Q: The target is the reverse transcriptase zinc-binding domain-containing protein from Dendrobium catenatum, possibly just one domain of it. How does this 63-residue minibinder sit on it?

Target: MLYFVDYDKVTWHKFIWHKHYAIRFSSFAWLAVMKGLKTADILSERNIYINPICPLCEKEEESILHLFFQCDFSFEVLITLIPDAGNFLLRPTILQIFEFLDEIQRFNSNERNFSFLMICCLVYFIWRERNSRRFMQKKASPMVVLNLAASAIVLKSRRWKIWENFAASFPSCYIRQTGFQVDQTPATGL

Starting binder: SEEELREMFKFIIKDQMEAGLMNRSETKKLLMRMGKHFGYDKETVEKMADELLDEYEEYRKEQ

A: Every structure and outcome here is computed, with no experimental check. Two binder helices and their connecting loop lie against a surface rich in aromatic residues. The first helix meets target Trp17, Tyr21, Ile23, Phe28 and Leu31, the loop reaches Phe135, and the second helix rests on Trp12, Trp17 and Trp30. Each mutant is made from the reference, the best design so far.

Q: Is His37→Met harmful or helpful?

A: Harmful, the prediction suggests. Binder His37 packs on target Trp12 and hydrogen-bonds to His13. Methionine lies against target Trp17 and Trp30 instead, and binder Leu30 loses touch with target Gly36. The new packing probably cannot repay the loss of a polar ring.

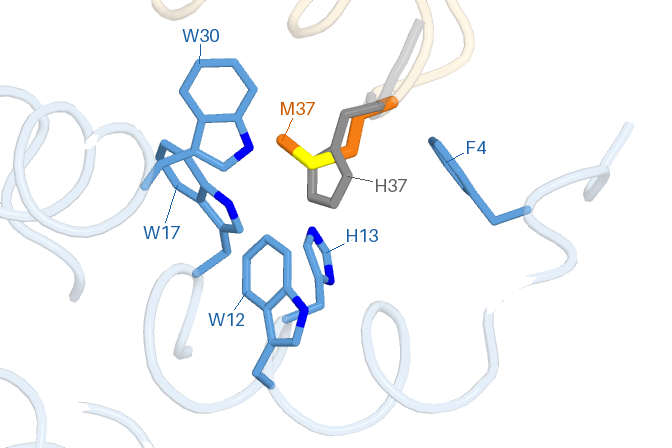
His37→Met near target Trp12, His13, Trp17 and Trp30, with the old side chain gray, the new one orange and target residues blue. The close-ups each come from a single predicted structure, whose polar contacts are dashed; a bond that most other predictions lack is treated as absent in the text.

Q: Tell me plainly whether Met34→Glu helps or harms binding.

A: It harms predicted binding severely. Binder Met34 rests on target Trp17 and Trp30, whereas the mutant has no reliable placement. Burying a negative charge against those rings is likely costly.

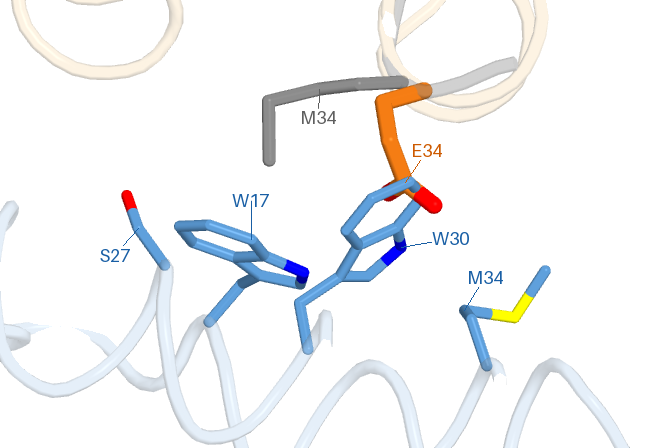
Met34→Glu, overlaid on the reference pose, near target Trp17 and Trp30.

Q: Were the binder to carry Asp15→Thr, how would it fare?

A: Likely far worse than the reference. Binder Asp15 packs on target Phe28 and hydrogen-bonds to Trp127. The mutant's pose is uncertain, but branched, neutral threonine may be unable to reproduce the carboxylate's bond.

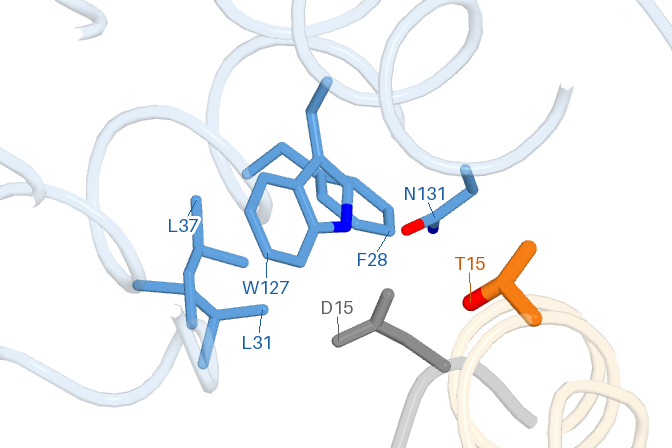
Asp15→Thr near target Phe28 and Trp127.

Q: Judge the Leu30→Phe mutant: does binding drop?

A: Yes, predicted binding drops sharply. Binder Leu30 fits against target Trp30, Leu31 and Gly36. No convincing pose emerges with phenylalanine, whose rigid ring may be too bulky there.

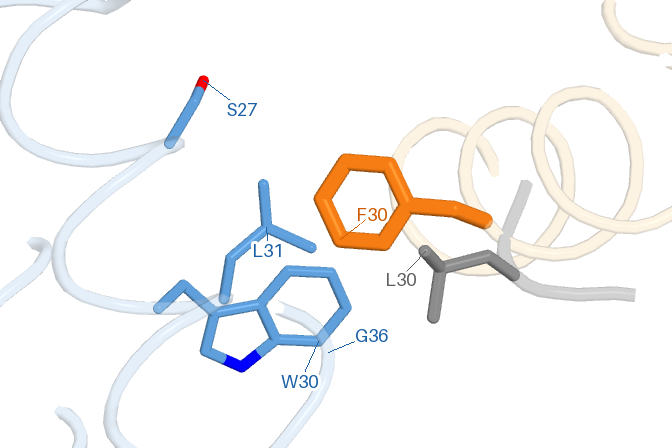
Leu30→Phe near target Trp30, Leu31 and Gly36.

Q: Ile12→Leu + Arg33→Phe: good idea or bad idea for binding?

A: Bad idea, with a large predicted loss. Binder Ile12 packs on target Leu31, while Arg33 only grazes target Trp30 and Met34. The mutant cannot be placed with confidence. Altered branching or the new ring could spoil the fit, and the pair does not separate them.

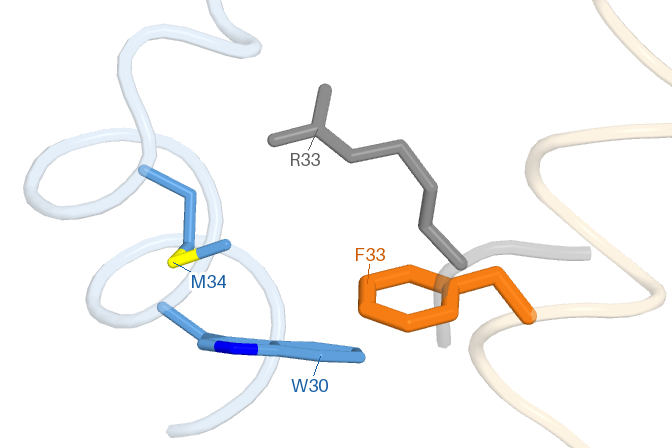
Arg33→Phe near target Trp30 and Met34.

Q: Is Asp15→Glu + Gln16→Asn harmful or helpful?

A: Very harmful, by prediction. Binder Asp15 bonds to target Trp127, while Gln16 bonds to the backbone of target Gly36 and packs on Lys38. The mutant's pose is unresolved. Both mutations preserve the chemical group but change its reach, which may misalign these hydrogen bonds.

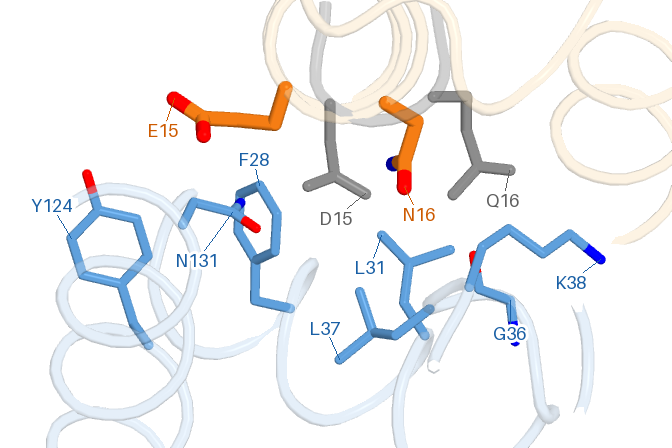
Asp15→Glu + Gln16→Asn near target Phe28, Gly36 and Lys38.

Q: Does Phe11→Tyr help or harm?

A: Neither, really, in the model. Like binder Phe11, tyrosine packs on target Ile23 and Arg24. It adds a hydrogen bond to Arg24, which perhaps only replaces bonds to water. Phenylalanine stays.

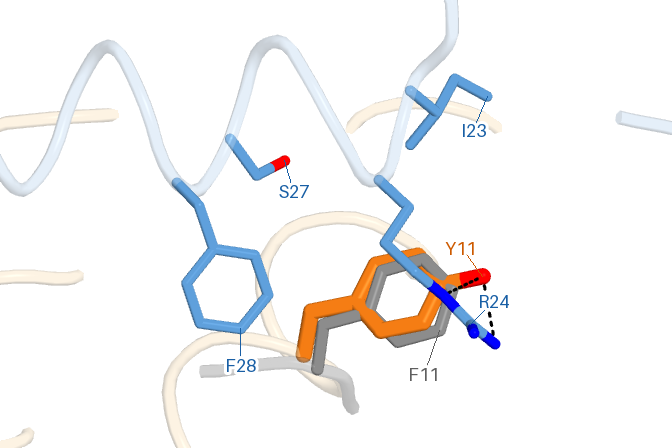
Phe11→Tyr near target Ile23 and Arg24.

Q: How would the binder fare with Glu7→Ser + Gln16→Asn?

A: Likely worse than the reference. Binder Ser7 keeps the contact Glu7 makes with target Ile23. Asn16, however, only brushes target Gly36 and Lys38, without glutamine's backbone hydrogen bond. Its shorter reach is the likelier cause, though neither mutation is tested alone.

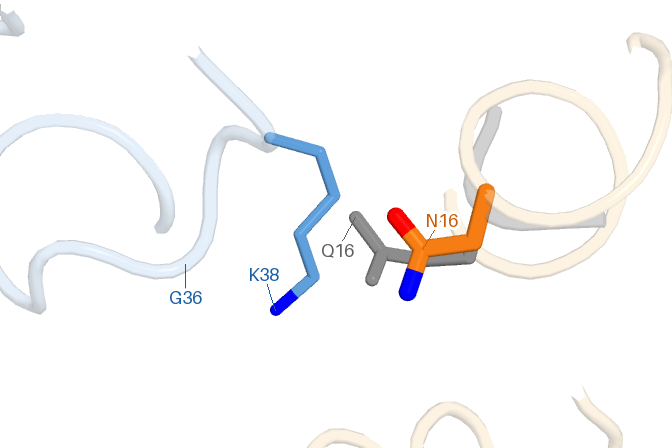
Gln16→Asn near target Gly36 and Lys38.

Q: Does binding drop with Gln16→Glu?

A: Yes, it is predicted to drop steeply, and no dependable pose remains. Glutamate matches the length of binder Gln16 but cannot donate a hydrogen bond. That suggests the backbone carbonyl of target Gly36 needs a donor, whatever attraction nearby Lys38 offers.

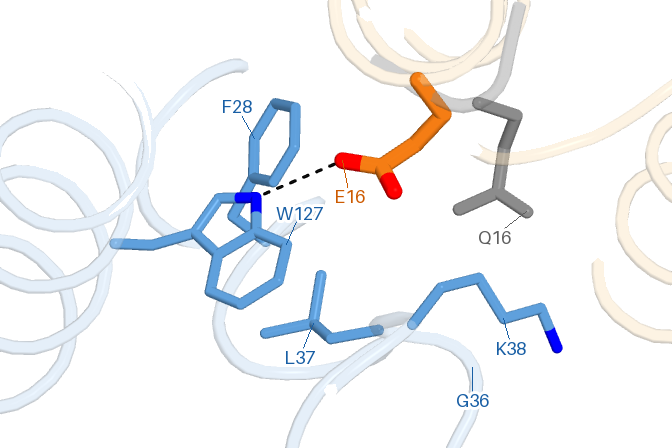
Gln16→Glu near target Gly36 and Lys38.

Q: Is Met8→Arg + Phe11→Gly a good idea or a bad one?

A: A bad one, as computed binding falls heavily. Binder Met8 packs on target Trp17 and Tyr21, and Phe11 on Ile23 and Arg24. The mutant's placement is doubtful. Arginine brings charge to a greasy patch, while glycine removes a ring and can loosen the helix. Either could be responsible.

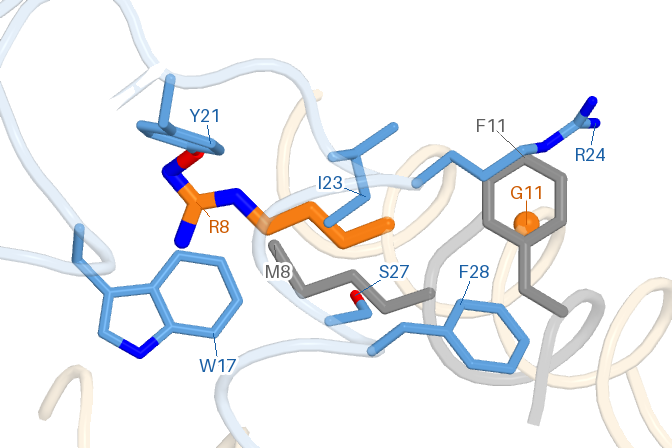
Met8→Arg + Phe11→Gly near target Trp17, Tyr21, Ile23 and Arg24.

Q: Is Arg33→Lys harmful or helpful?

A: Neither, the model suggests. Lysine packs on target Trp30 and Met34, which binder Arg33 hardly reaches, but binder Leu30 loses contact with target Leu31. These changes may cancel, and arginine stays.

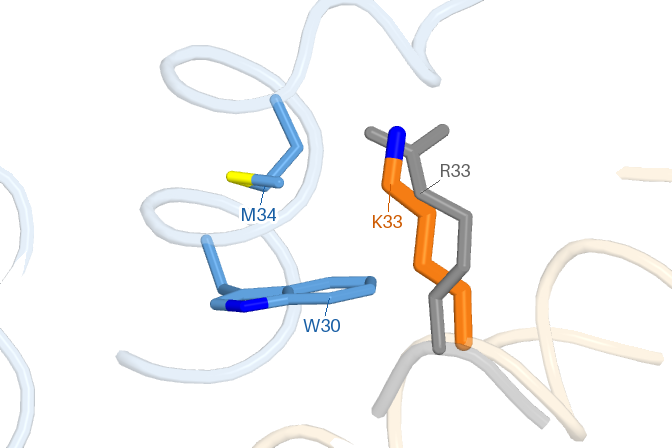
Arg33→Lys near target Trp30 and Met34.

Q: Tell me whether Glu4→Ile + Asp15→Lys helps or harms.

A: It harms predicted binding greatly, leaving no trustworthy pose. Binder Glu4 hydrogen-bonds to target Tyr21 and packs on Ile23, while Asp15 bonds to Trp127. Neither new side chain can accept a hydrogen bond, and lysine also reverses the charge. The blame cannot be divided.

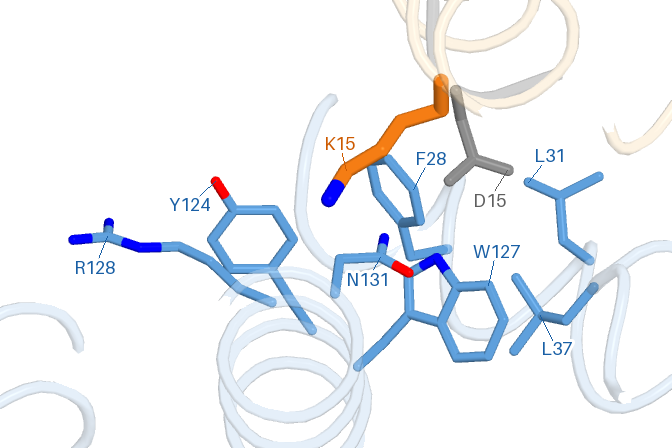
Asp15→Lys, overlaid on the reference pose, near target Phe28, Trp127 and Arg128.

Q: Were the binder to carry Met34→Ala, how would it fare?

A: Likely far better, and it becomes the reference. Alanine keeps methionine's contact with target Trp30 but gives up Trp17. Binder Met8 now reaches target Ser27 and Trp30, and binder His37 also meets Trp30. Meanwhile, binder Glu4 and Glu7 lose their packing on target Ile23, and Met8 leaves Tyr21. A small, neutral residue seems to let its neighbours settle around Trp30, whereas glutamate brings both bulk and charge.

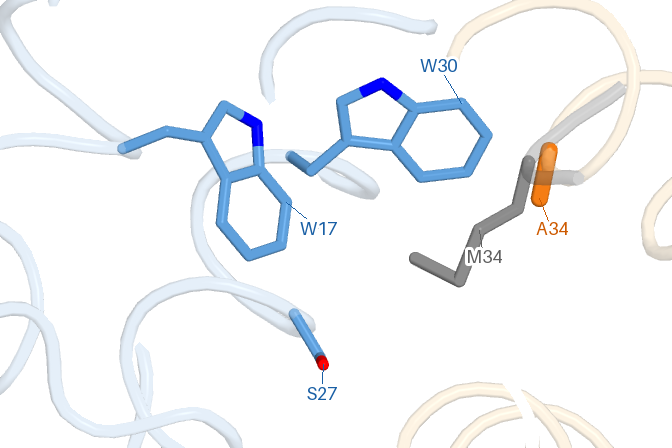
Met34→Ala near target Trp17, Ser27 and Trp30.

Q: Judge Lys29→Glu + Phe38→Met: does binding drop?

A: No, predicted binding climbs, and both mutations join Ala34 in the reference. Binder position 29 has no lasting target contact as either residue, and Met38 packs on target Trp17 as phenylalanine does. Binder Glu7 and Met8 gain contact with target Ile23. A flexible chain at 38 may ease the fit, but neither mutation can be credited alone.

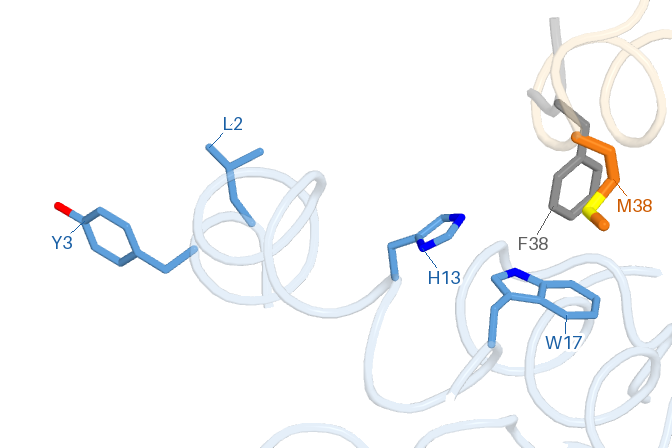
Phe38→Met near target His13 and Trp17.

Q: Met38→Lys: good idea or bad idea?

A: Good idea, since predicted affinity rises, and lysine is kept. Both residues at binder position 38 pack on target Trp17, so the contacts do not explain the gain. Lysine might lay its carbon chain along the ring while its charge meets the ring face or water.

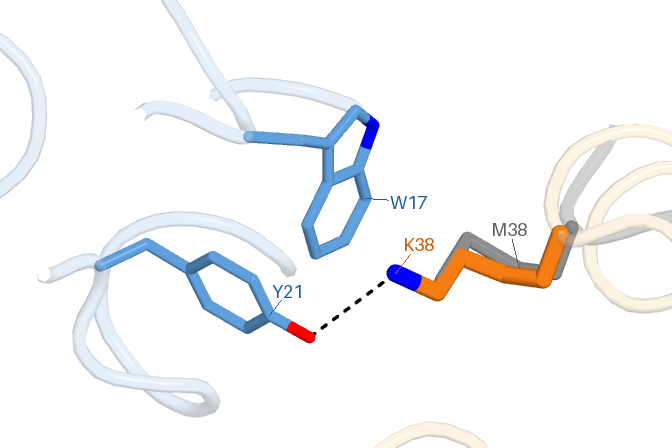
Met38→Lys near target Trp17 and Tyr21.

Q: Which design is best overall?

A: The one carrying Lys29→Glu + Met34→Ala + Phe38→Lys. It is predicted to bind far better than the start, with a confidently modelled interface in which binder His37 now hydrogen-bonds to target Trp17.

Final binder: SEEELREMFKFIIKDQMEAGLMNRSETKELLMRAGKHKGYDKETVEKMADELLDEYEEYRKEQ

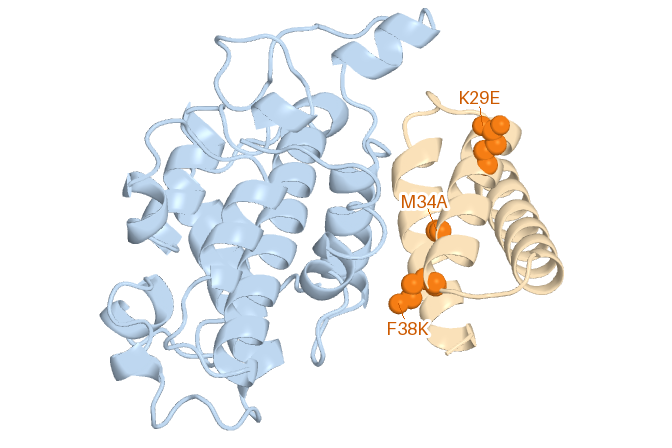
The final complex, with the target pale blue, the binder pale orange and side chains that differ from the start as orange spheres.

Q: What does this target want from a binder?

A: The predictions favor close, uncrowded packing around target Trp17 and Trp30: small alanine at binder position 34, leucine at 30, histidine at 37 and flexible lysine at 38. On the first helix, they favor Asp15 bonding to target Trp127 and Gln16 bonding to the Gly36 backbone, with either phenylalanine or tyrosine at binder position 11 against target Ile23 and Arg24.

Binder Met8 and Ile12 supply nonpolar packing and Glu4 bonds to target Tyr21, though none is tested alone. The binder's loop contact with target Phe135 and its Glu26 salt bridge to target Arg46 persist but go untested.

On the binder, the predictions argue against a negative charge at 16 or 34, a bulky ring at 30, methionine at 37 and threonine at 15. Less certainly, they also discourage changing the reach of the polar side chains at 15 and 16.